A surface that mixes acidic side chains with exposed hydrophobic ones poses a double problem: a binder has to cover the nonpolar patches while giving polar partners to any charges it takes out of water. The site considered here, on the DNA repair protein MmcB-related protein from Rhodobacterales, was of this kind, and the binder was a nanobody (VHH).

Target sequence: MTLDLQPGQKLARGVSRHLLAHGFVSVEEFVPTRGLRVDVMGLGPKGELWVIECKSSRADYLTDSKWQGYLDWCDRFFWAVDTDFPTDLLPEETGLIIADAYDAEIIRMAPEDKLAPARRKKMIQKFATDTARRLQALRDPRI

Starting nanobody sequence: DVQLQASGGGSVQAGGSLRLSCVASQNLDIFRIVGWYRQVPGSQRERVALIFGTRPFYAGSVEGRFTISRDNAKNSIYLQMNNLKPEDSAVYYCRARSGGSYWGQGTQVTVSS

This is the structural model for those sequences.
């Protein structure tokens, strides 16, 4: 349920549902490298790696000075925002997704800048081990 | 299942107007996203306009000339197309989405110079 989710978490949920319907699996709060955390990392059926950053307000976007670093860790980069967000703020050379807690739609496809093969392999392995660890924690919580 | 019936296409001269209509077989308000797409032979289907919730989004090539609307009471989605250009010639498809997508059968728009 979305009742206790923060605005950015609601966006991430809608994005994840949209991605799943199109064959992408995803994980929230993914860490591609020490010191970076992305809101959503999507993994496509051909090994595509997409980073989606969720912004809930103008202030949220304007105070983010780290987002360019995410470009080195994905094939495509997207912003996810709600229907009220001032989308003109967002750089045109990035992808754009409109979302709410229940669904999403890609409005602008991000340009593709393919990861080097070694980095792709590392990110897919990290995605797999991270999601497996999270699944284990859900099935066997330490109480 | 939901069925969408598109209509309103036809031939017009450049500068003219057409209004496309798309009628849904059930209550349209369950669809969070409705839209119009177009396709010319040999190309991929492209987004023309959509409404997400209450906010419309347009392709840059049609902004200012086309207006999308929905009328939930009539289970209908509309596309008002003004100042038509030959490059607007295509088959236009309506779409409604809530989880899955449903598509209309298409309606041909032909704009002659």
């Amino acid at each position: 349920m979305t009742l206790d989710l923060q605005p950015g978490q609601k966006l991430a949920r809608g994005v994840s549902r949209h991605l799943l319907a199109h064959g992408f699996v995803s994980v929230e709060e993914f860490v591609p490298t020490r010191g970076l955390r992305v809101d959503v990392m999507g993994l496509g059926p051909k090994g595509e790696l997409w980073v989606i950053e969720c912004k809930s307000s103008r202030a949220d976007y304007l105070t983010d000075s780290k987002w360019q670093g995410y470009l080195d860790w994905c094939d495509r980069f997207f912003w996810a925002v709600d229907t009220d967000f001032p989308t003109d703020l967002l750089p045109e050379e990035t992808g754009l997704i409109i979302a709410d807690a229940y669904d999403a739609e890609i409005i602008r496809m991000a340009p593709e800048d393919k990861l080097a093969p070694a980095r792709r392999k590392k990110m897919i392995q990290k995605f797999a081990t991270d999601t497996a660890r999270r699944l284990q924690a859900l099935r066997d919580p330490r109480i | 299942d939901v069925q969408l019936q598109a209509s309103g296409g036809g031939s017009v001269q450049a500068g003219g107007s057409l209004r496309l209509s798309c009628v849904a077989s059930q209550n349209l308000d369950i669809f969070r996203i409705v839209g119009w797409y177009r396709q010319v032979p040999g190309s991929q289907r492209e987004r023309v306009a959509l409404i997400f919730g209450t906010r419309p989004f347009y392709a840059g090539s049609v902004e200012g000339r086309f207006t999308i609307s929905r009328d939930n009471a009539k289970n209908s989605i509309y596309l008002q197309m003004n100042n038509l250009k030959p490059e607007d010639s295509a088959v236009y498809y309506c779409r409604a989405r809530s989880g899955g997508s449903y598509w209309g059968q298409g309606t041909q728009v032909t704009v002659s110079s």

All structures and binding effects described here were computed, and would need checking by experiment. Numbering runs sequentially along each chain and follows no antibody scheme.

At the start, binder Leu50, Phe52 and Phe57 in CDR2 covered the target strands bearing Ile98 and Ile107. Binder Arg32, Arg95 and Arg97 met the target's acidic Asp100, Asp103 and Glu105.

## Leu50 to Val and Arg97 to Lys

Changing binder Leu50 to Val in CDR2 and Arg97 to Lys in CDR3 made the modelled interaction stronger. Lysine kept arginine's salt bridges to target Asp103 and Glu105 and its hydrogen bonds to His18 and the Ala104 backbone. The shorter valine gave up packing against target Glu105 and Ile107, which binder Ile33 and Arg47 respectively took over. Neither substitution could be credited alone, and both went into the running best.

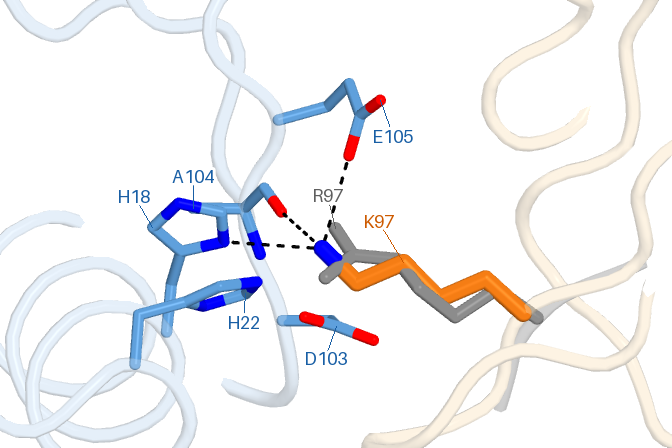
Binder Arg97 to Lys, with the old side chain gray, the new one orange, and target residues including His18, Asp103 and Glu105 blue. Throughout, dashed lines are the polar contacts of just the one model drawn; the text follows the consensus of the predictions, so the two can differ.

## Phe52 to Trp and Gly99 to Gln

The predicted effect of binder Phe52 to Trp with Gly99 to Gln was strongly negative. Phe52 had sat centrally, against target Thr83, Ile98 through Asp100, and Asp103 through Glu105, while the backbone of binder Gly99 in CDR3 hydrogen-bonded to target Asp103. The mutant could not be placed reliably on the target, so its contacts were unknown.

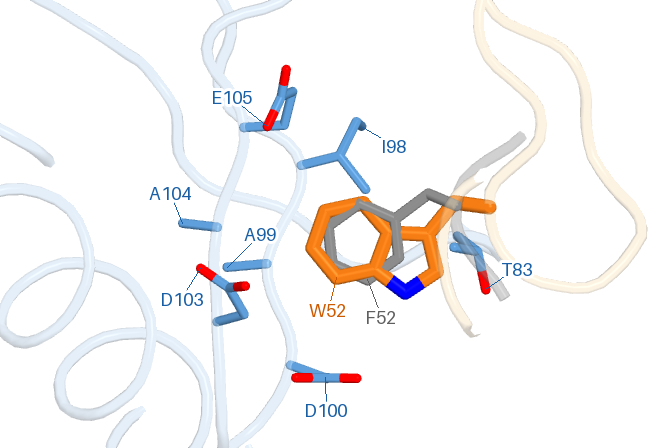
Binder Phe52 to Trp near target Thr83, Ile98 and Ala104.

## Arg32 to Tyr

With binder Arg32 changed to Tyr in CDR1, the modelled interaction got weaker. A salt bridge to target Asp100 gave way to a hydrogen bond and packing, and binder Gly99 lost its backbone bond to target Asp103. A neutral hydroxyl was probably a poorer partner for the carboxylate than a positive charge.

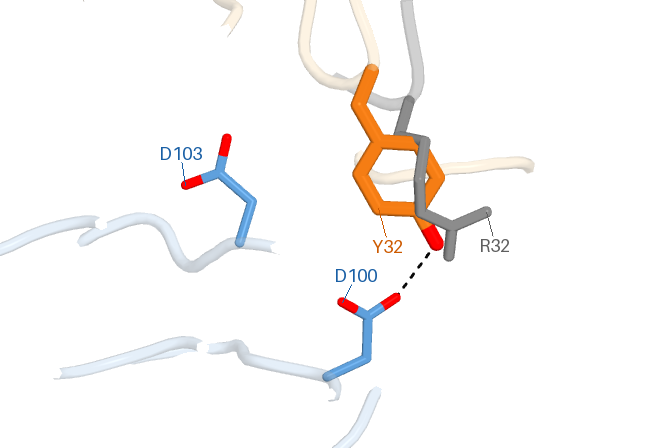
Binder Arg32 to Tyr beside target Asp100 and Asp103.

## Ile33 to Tyr

Binder Ile33 to Tyr, also in CDR1, had a large negative predicted effect. Isoleucine had rested against target Asp103 and Glu105, whereas tyrosine yielded no dependable complex. The ring may have been too bulky for that space.

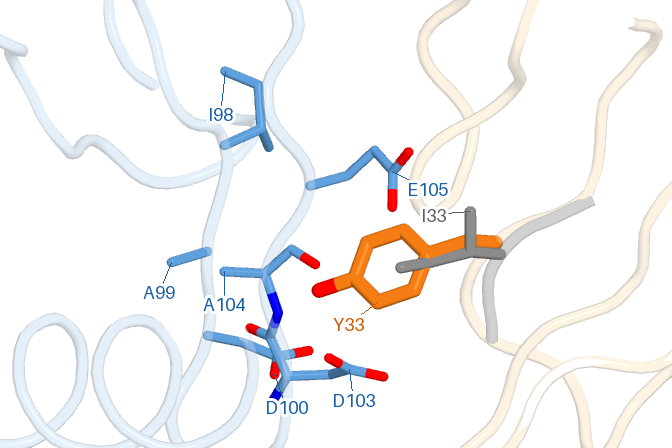
Binder Ile33 to Tyr near target Asp103, Ala104 and Glu105.

## Phe52 to Trp

On its own, binder Phe52 to Trp left the modelled interaction much weaker. Tryptophan kept most of phenylalanine's neighbours but lost target Asp100, while binder Arg55 gained hydrogen bonds to target Thr87 and the Phe85 backbone. These modest changes did not explain so large a loss, though the bigger ring may have fitted less snugly.

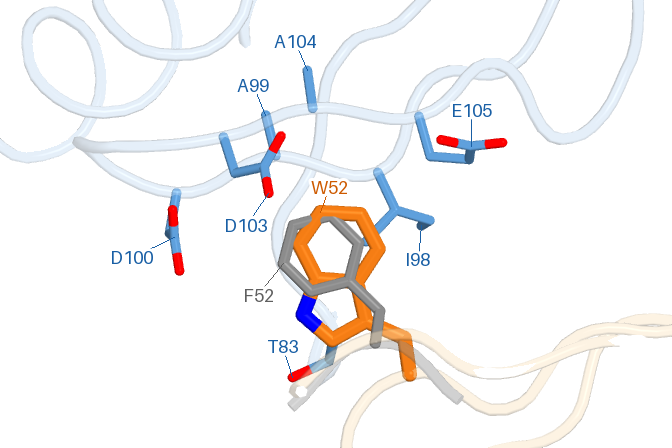
Binder Phe52 to Trp against target Ile98, Ala99 and Asp100.

## Ile33 to Lys and Lys97 to Arg

Combining binder Ile33 to Lys with Lys97 to Arg weakened the modelled interaction sharply. Lys33 formed salt bridges to target Asp103 and Glu105 and bonded to the Ala104 backbone, but binder residue 97 kept only its bridge to Asp103. Binder Tyr37 and Arg95 lost their bonds to target Glu105, as did binder Gly99 to target Asp103. The added charge seemed to displace existing partners of those acids, although its effect was not isolated.

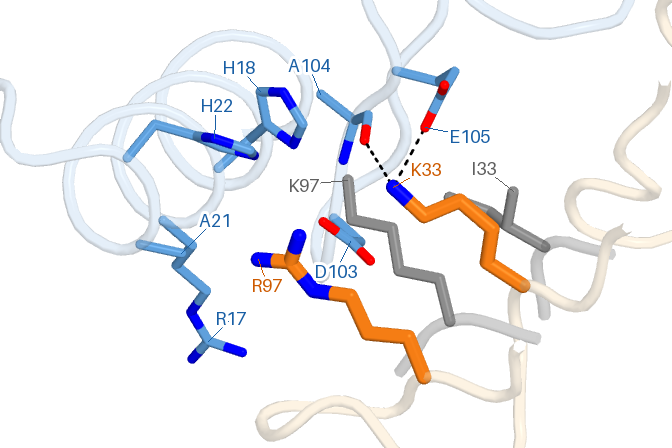
Binder Ile33 to Lys and Lys97 to Arg around target His18, Asp103 and Glu105.

## Phe52 to Leu

For binder Phe52 to Leu, the predicted effect was strongly negative. The ring's broad contact with the target strands was replaced by no trustworthy arrangement. Hydrophobicity alone was apparently insufficient, perhaps because leucine lacks a wide, flat face.

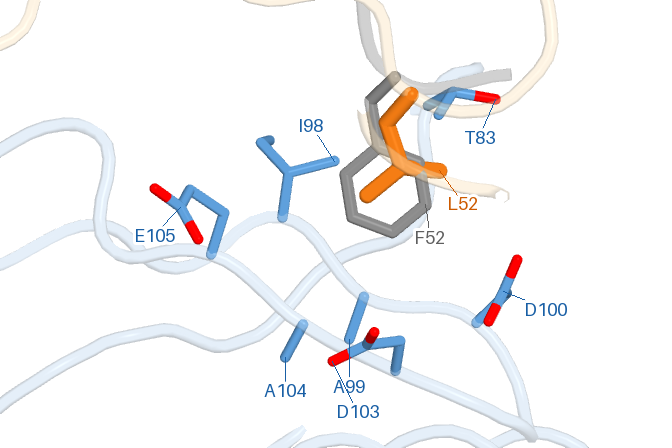
Binder Phe52 to Leu near target Thr83, Ile98 and Ala104.

## Arg55 to Tyr

Binder Arg55 to Tyr in CDR2 gave a weaker modelled interaction. Both side chains lay against target Thr83, but only arginine hydrogen-bonded to its backbone. The flexible side chain, rich in hydrogen-bond donors, probably suited this target loop better than a rigid ring.

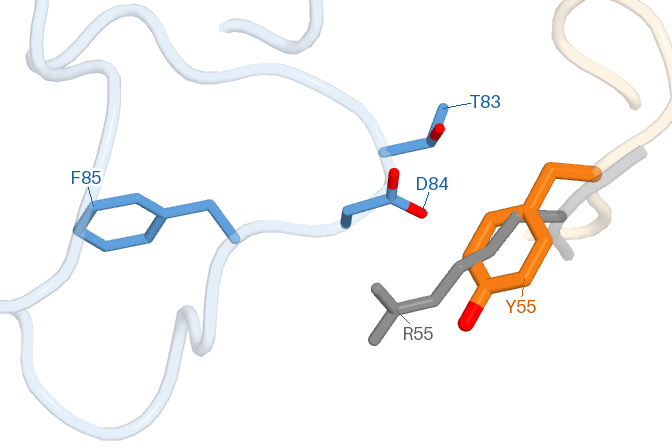
Binder Arg55 to Tyr beside target Thr83, Asp84 and Phe85.

## Gly99 to Leu

For binder Gly99 to Leu, the predicted effect was positive. The backbone hydrogen bond to target Asp103 survived, and the new side chain settled against target Arg17 and Asp103. Covering the carbon portions of these charged residues plausibly outweighed the loss of the salt bridge from binder Lys97 to target Glu105. Leu99 joined the running best.

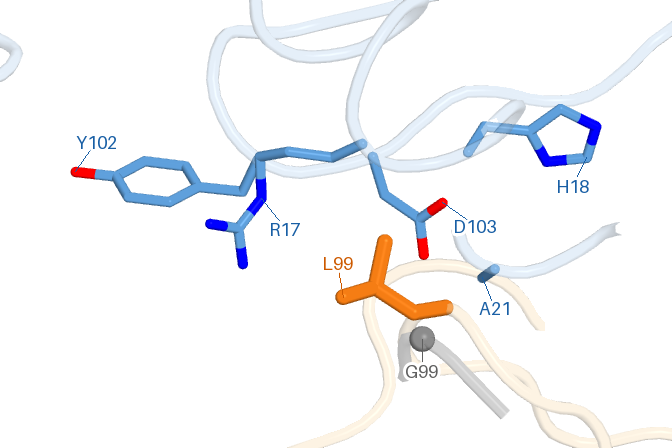
Binder Gly99 to Leu near target Arg17, Tyr102 and Asp103.

## Leu99 to Glu

Changing binder Leu99 to Glu made the modelled interaction much weaker. Glutamate lost the packing and the backbone bond and only grazed target Ala21, although binder Lys97 regained its bridge to target Glu105. Repulsion from target Asp103 may have outweighed any attraction to Arg17.

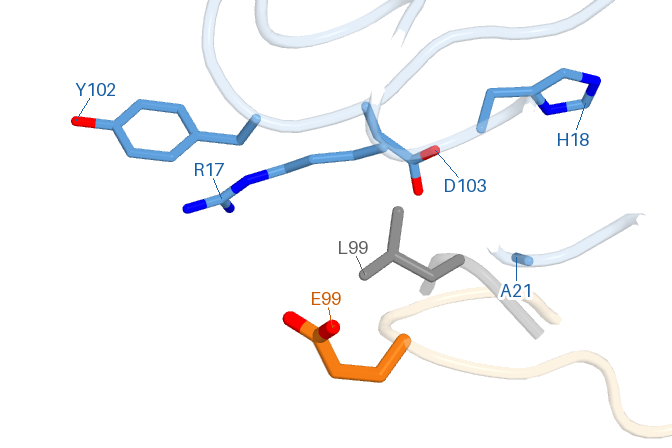
Binder Leu99 to Glu near target Arg17, Ala21 and Asp103.

## Val50 to Phe

With binder Val50 changed to Phe, the modelled interaction got stronger. Valine had hardly reached the target, whereas the ring lay against target Ile107, probably covering that hydrophobic surface more fully.

Neighbouring contacts shifted too. Binder Arg47, in the framework, moved its hydrogen bond from the backbone of target Ile107 to that of Ile106 and gained a salt bridge to Glu105. Binder Arg32 began packing against target Asp103, while binder Ile33 lost close contact with target Asp103 and Glu105. Phe50 was carried forward with Lys97 and Leu99.

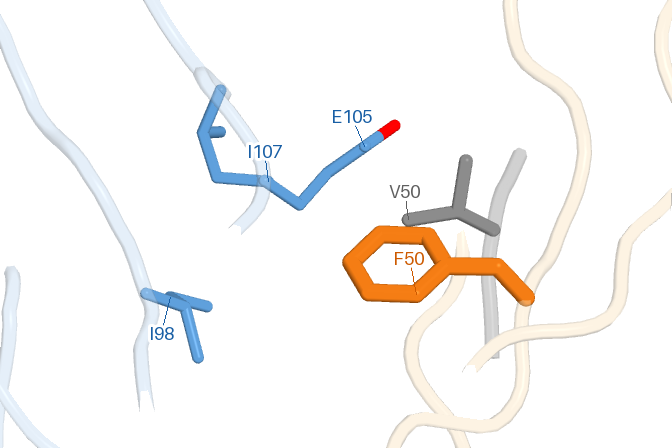
Binder Val50 to Phe beside target Ile98, Glu105 and Ile107.

## Ser98 to Met

Binder Ser98 to Met in CDR3 had an essentially neutral predicted effect. Serine had only brushed target Asp103, and methionine reached Tyr102. The cost of ordering a flexible side chain may have offset the new packing, and the running best kept serine.

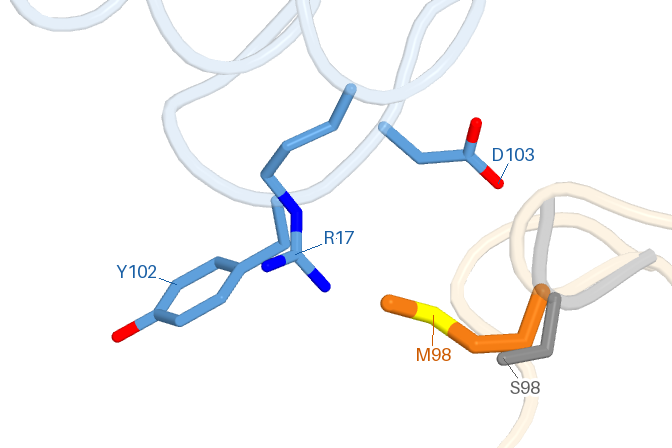
Binder Ser98 to Met near target Arg17, Tyr102 and Asp103.

## Ile33 to Arg and Phe50 to Trp

Together, binder Ile33 to Arg and Phe50 to Trp had a strongly negative predicted effect. Ile33 had skimmed target Asp103 through Glu105 and Phe50 had covered target Ile107, but the mutant's placement was too uncertain to interpret. Either larger side chain could have crowded the interface.

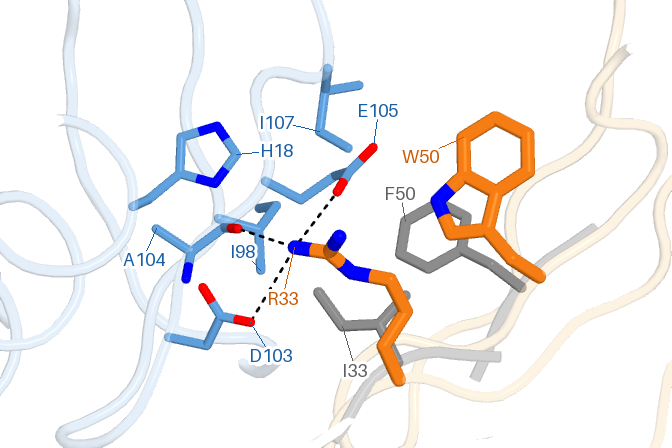
Binder Ile33 to Arg and Phe50 to Trp near target Asp103, Glu105 and Ile107.

## Phe57 to Glu and Leu99 to Phe

The mutant pairing binder Phe57 to Glu with Leu99 to Phe showed a far weaker modelled interaction. Phe57 had covered target Thr83 and Ile98, while glutamate scarcely met Thr83. Binder Phe99 leaned on target Ala21 in place of Arg17 and Asp103, without the backbone bond. A charge beside a nonpolar patch, an ill-fitting ring, or both could have been responsible.

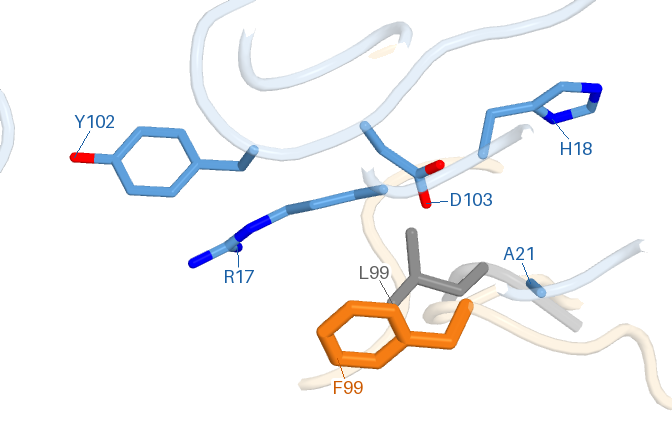
Binder Leu99 to Phe near target Arg17, Ala21 and Asp103.

## Leu99 to Lys

The predicted effect of binder Leu99 to Lys was large and negative. Lysine lost leucine's contacts with target Arg17 and Asp103, formed no salt bridge, and made only glancing contact with Ala21. With opposite target charges close together, either sign at this position may have met some repulsion.

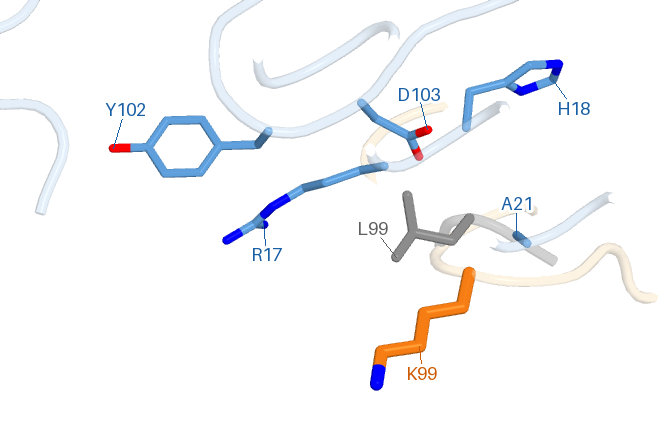
Binder Leu99 to Lys beside target Arg17, Ala21 and Asp103.

## Leu99 to Glu with Phe50 present

Binder Leu99 to Glu, repeated on the running best that now carried Phe50, weakened the modelled interaction, though less severely than before. Glutamate kept the packing against target Arg17 and the backbone bond to Asp103, but stopped packing against Asp103, which binder Ile33 now contacted. An acid again seemed a poor neighbour for that aspartate.

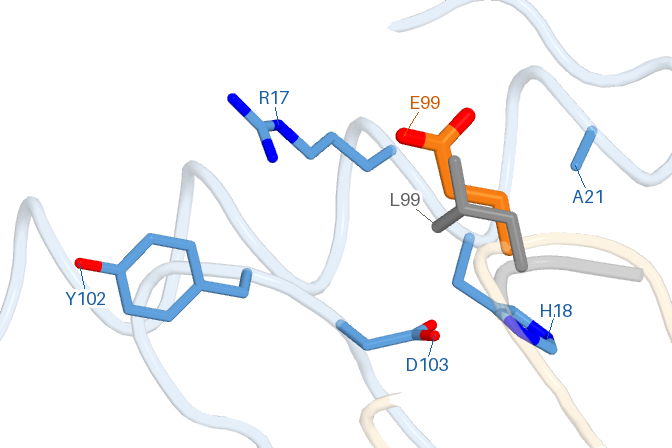
Binder Leu99 to Glu near target Arg17, Tyr102 and Asp103.

## Phe52 to Ser

Changing binder Phe52 to Ser greatly weakened the modelled interaction. No reliable complex emerged, and a small polar side chain presumably could not replace a ring spanning target Thr83, Ile98 and Ala104.

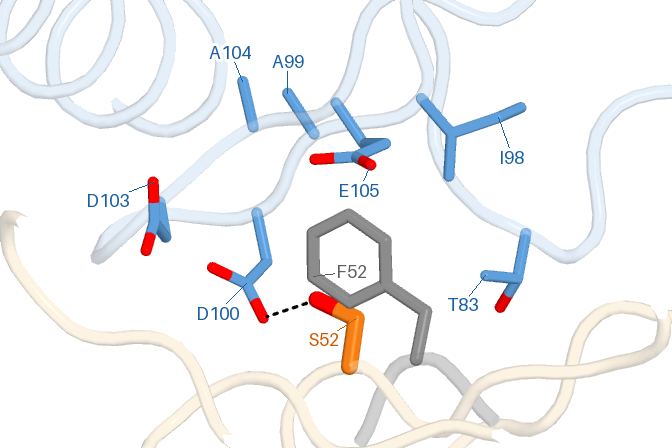
Binder Phe52 to Ser near target Thr83, Ile98 and Ala104.

## The resulting design and the target's preferences

The overall best design carried Leu50 to Phe, Arg97 to Lys and Gly99 to Leu. Its modelled interaction was much stronger than that of the starting nanobody, and its interface was predicted with confidence.

Final nanobody sequence: DVQLQASGGGSVQAGGSLRLSCVASQNLDIFRIVGWYRQVPGSQRERVAFIFGTRPFYAGSVEGRFTISRDNAKNSIYLQMNNLKPEDSAVYYCRAKSLGSYWGQGTQVTVSS

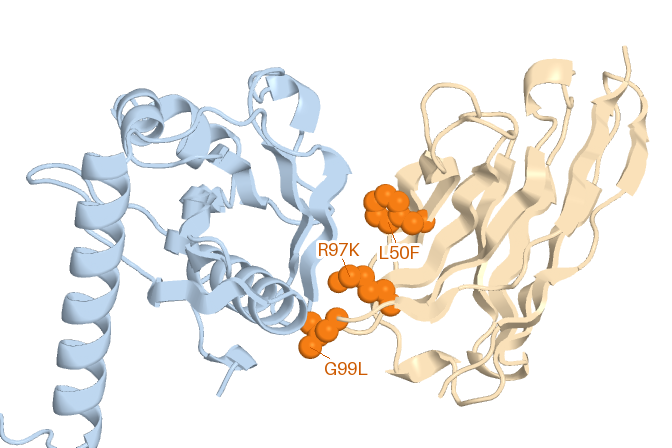
The final complex, with the target pale blue, the binder pale orange, and side chains that differ from the start as orange spheres.

The predictions favored an aromatic core of binder Phe50, Phe52 and Phe57 over target Thr83, Ile98 and Ile107. Position 52 preferred phenylalanine to every larger or smaller residue tried, and position 50 preferred it to valine. The case for Phe57 was less direct, since it was never changed alone. At binder position 99 they favored leucine, a medium-sized nonpolar side chain that covered target Arg17 and Asp103 while preserving the backbone hydrogen bond.

Around this core, the favored design met the target's acids with positive charges: binder Arg32 with target Asp100, binder Arg55 with target Asp84, and binder Lys97 with target Asp103. Binder Arg47 and Arg95 paired with target Glu105, supported by a hydrogen bond from binder Tyr37. On the binder, the predictions argued against tyrosine in place of Arg32 or Arg55, either charge at position 99, and a bulky ring at position 33. Evidence from paired substitutions also cautioned, less firmly, against a positive charge at position 33 or an acid at position 57.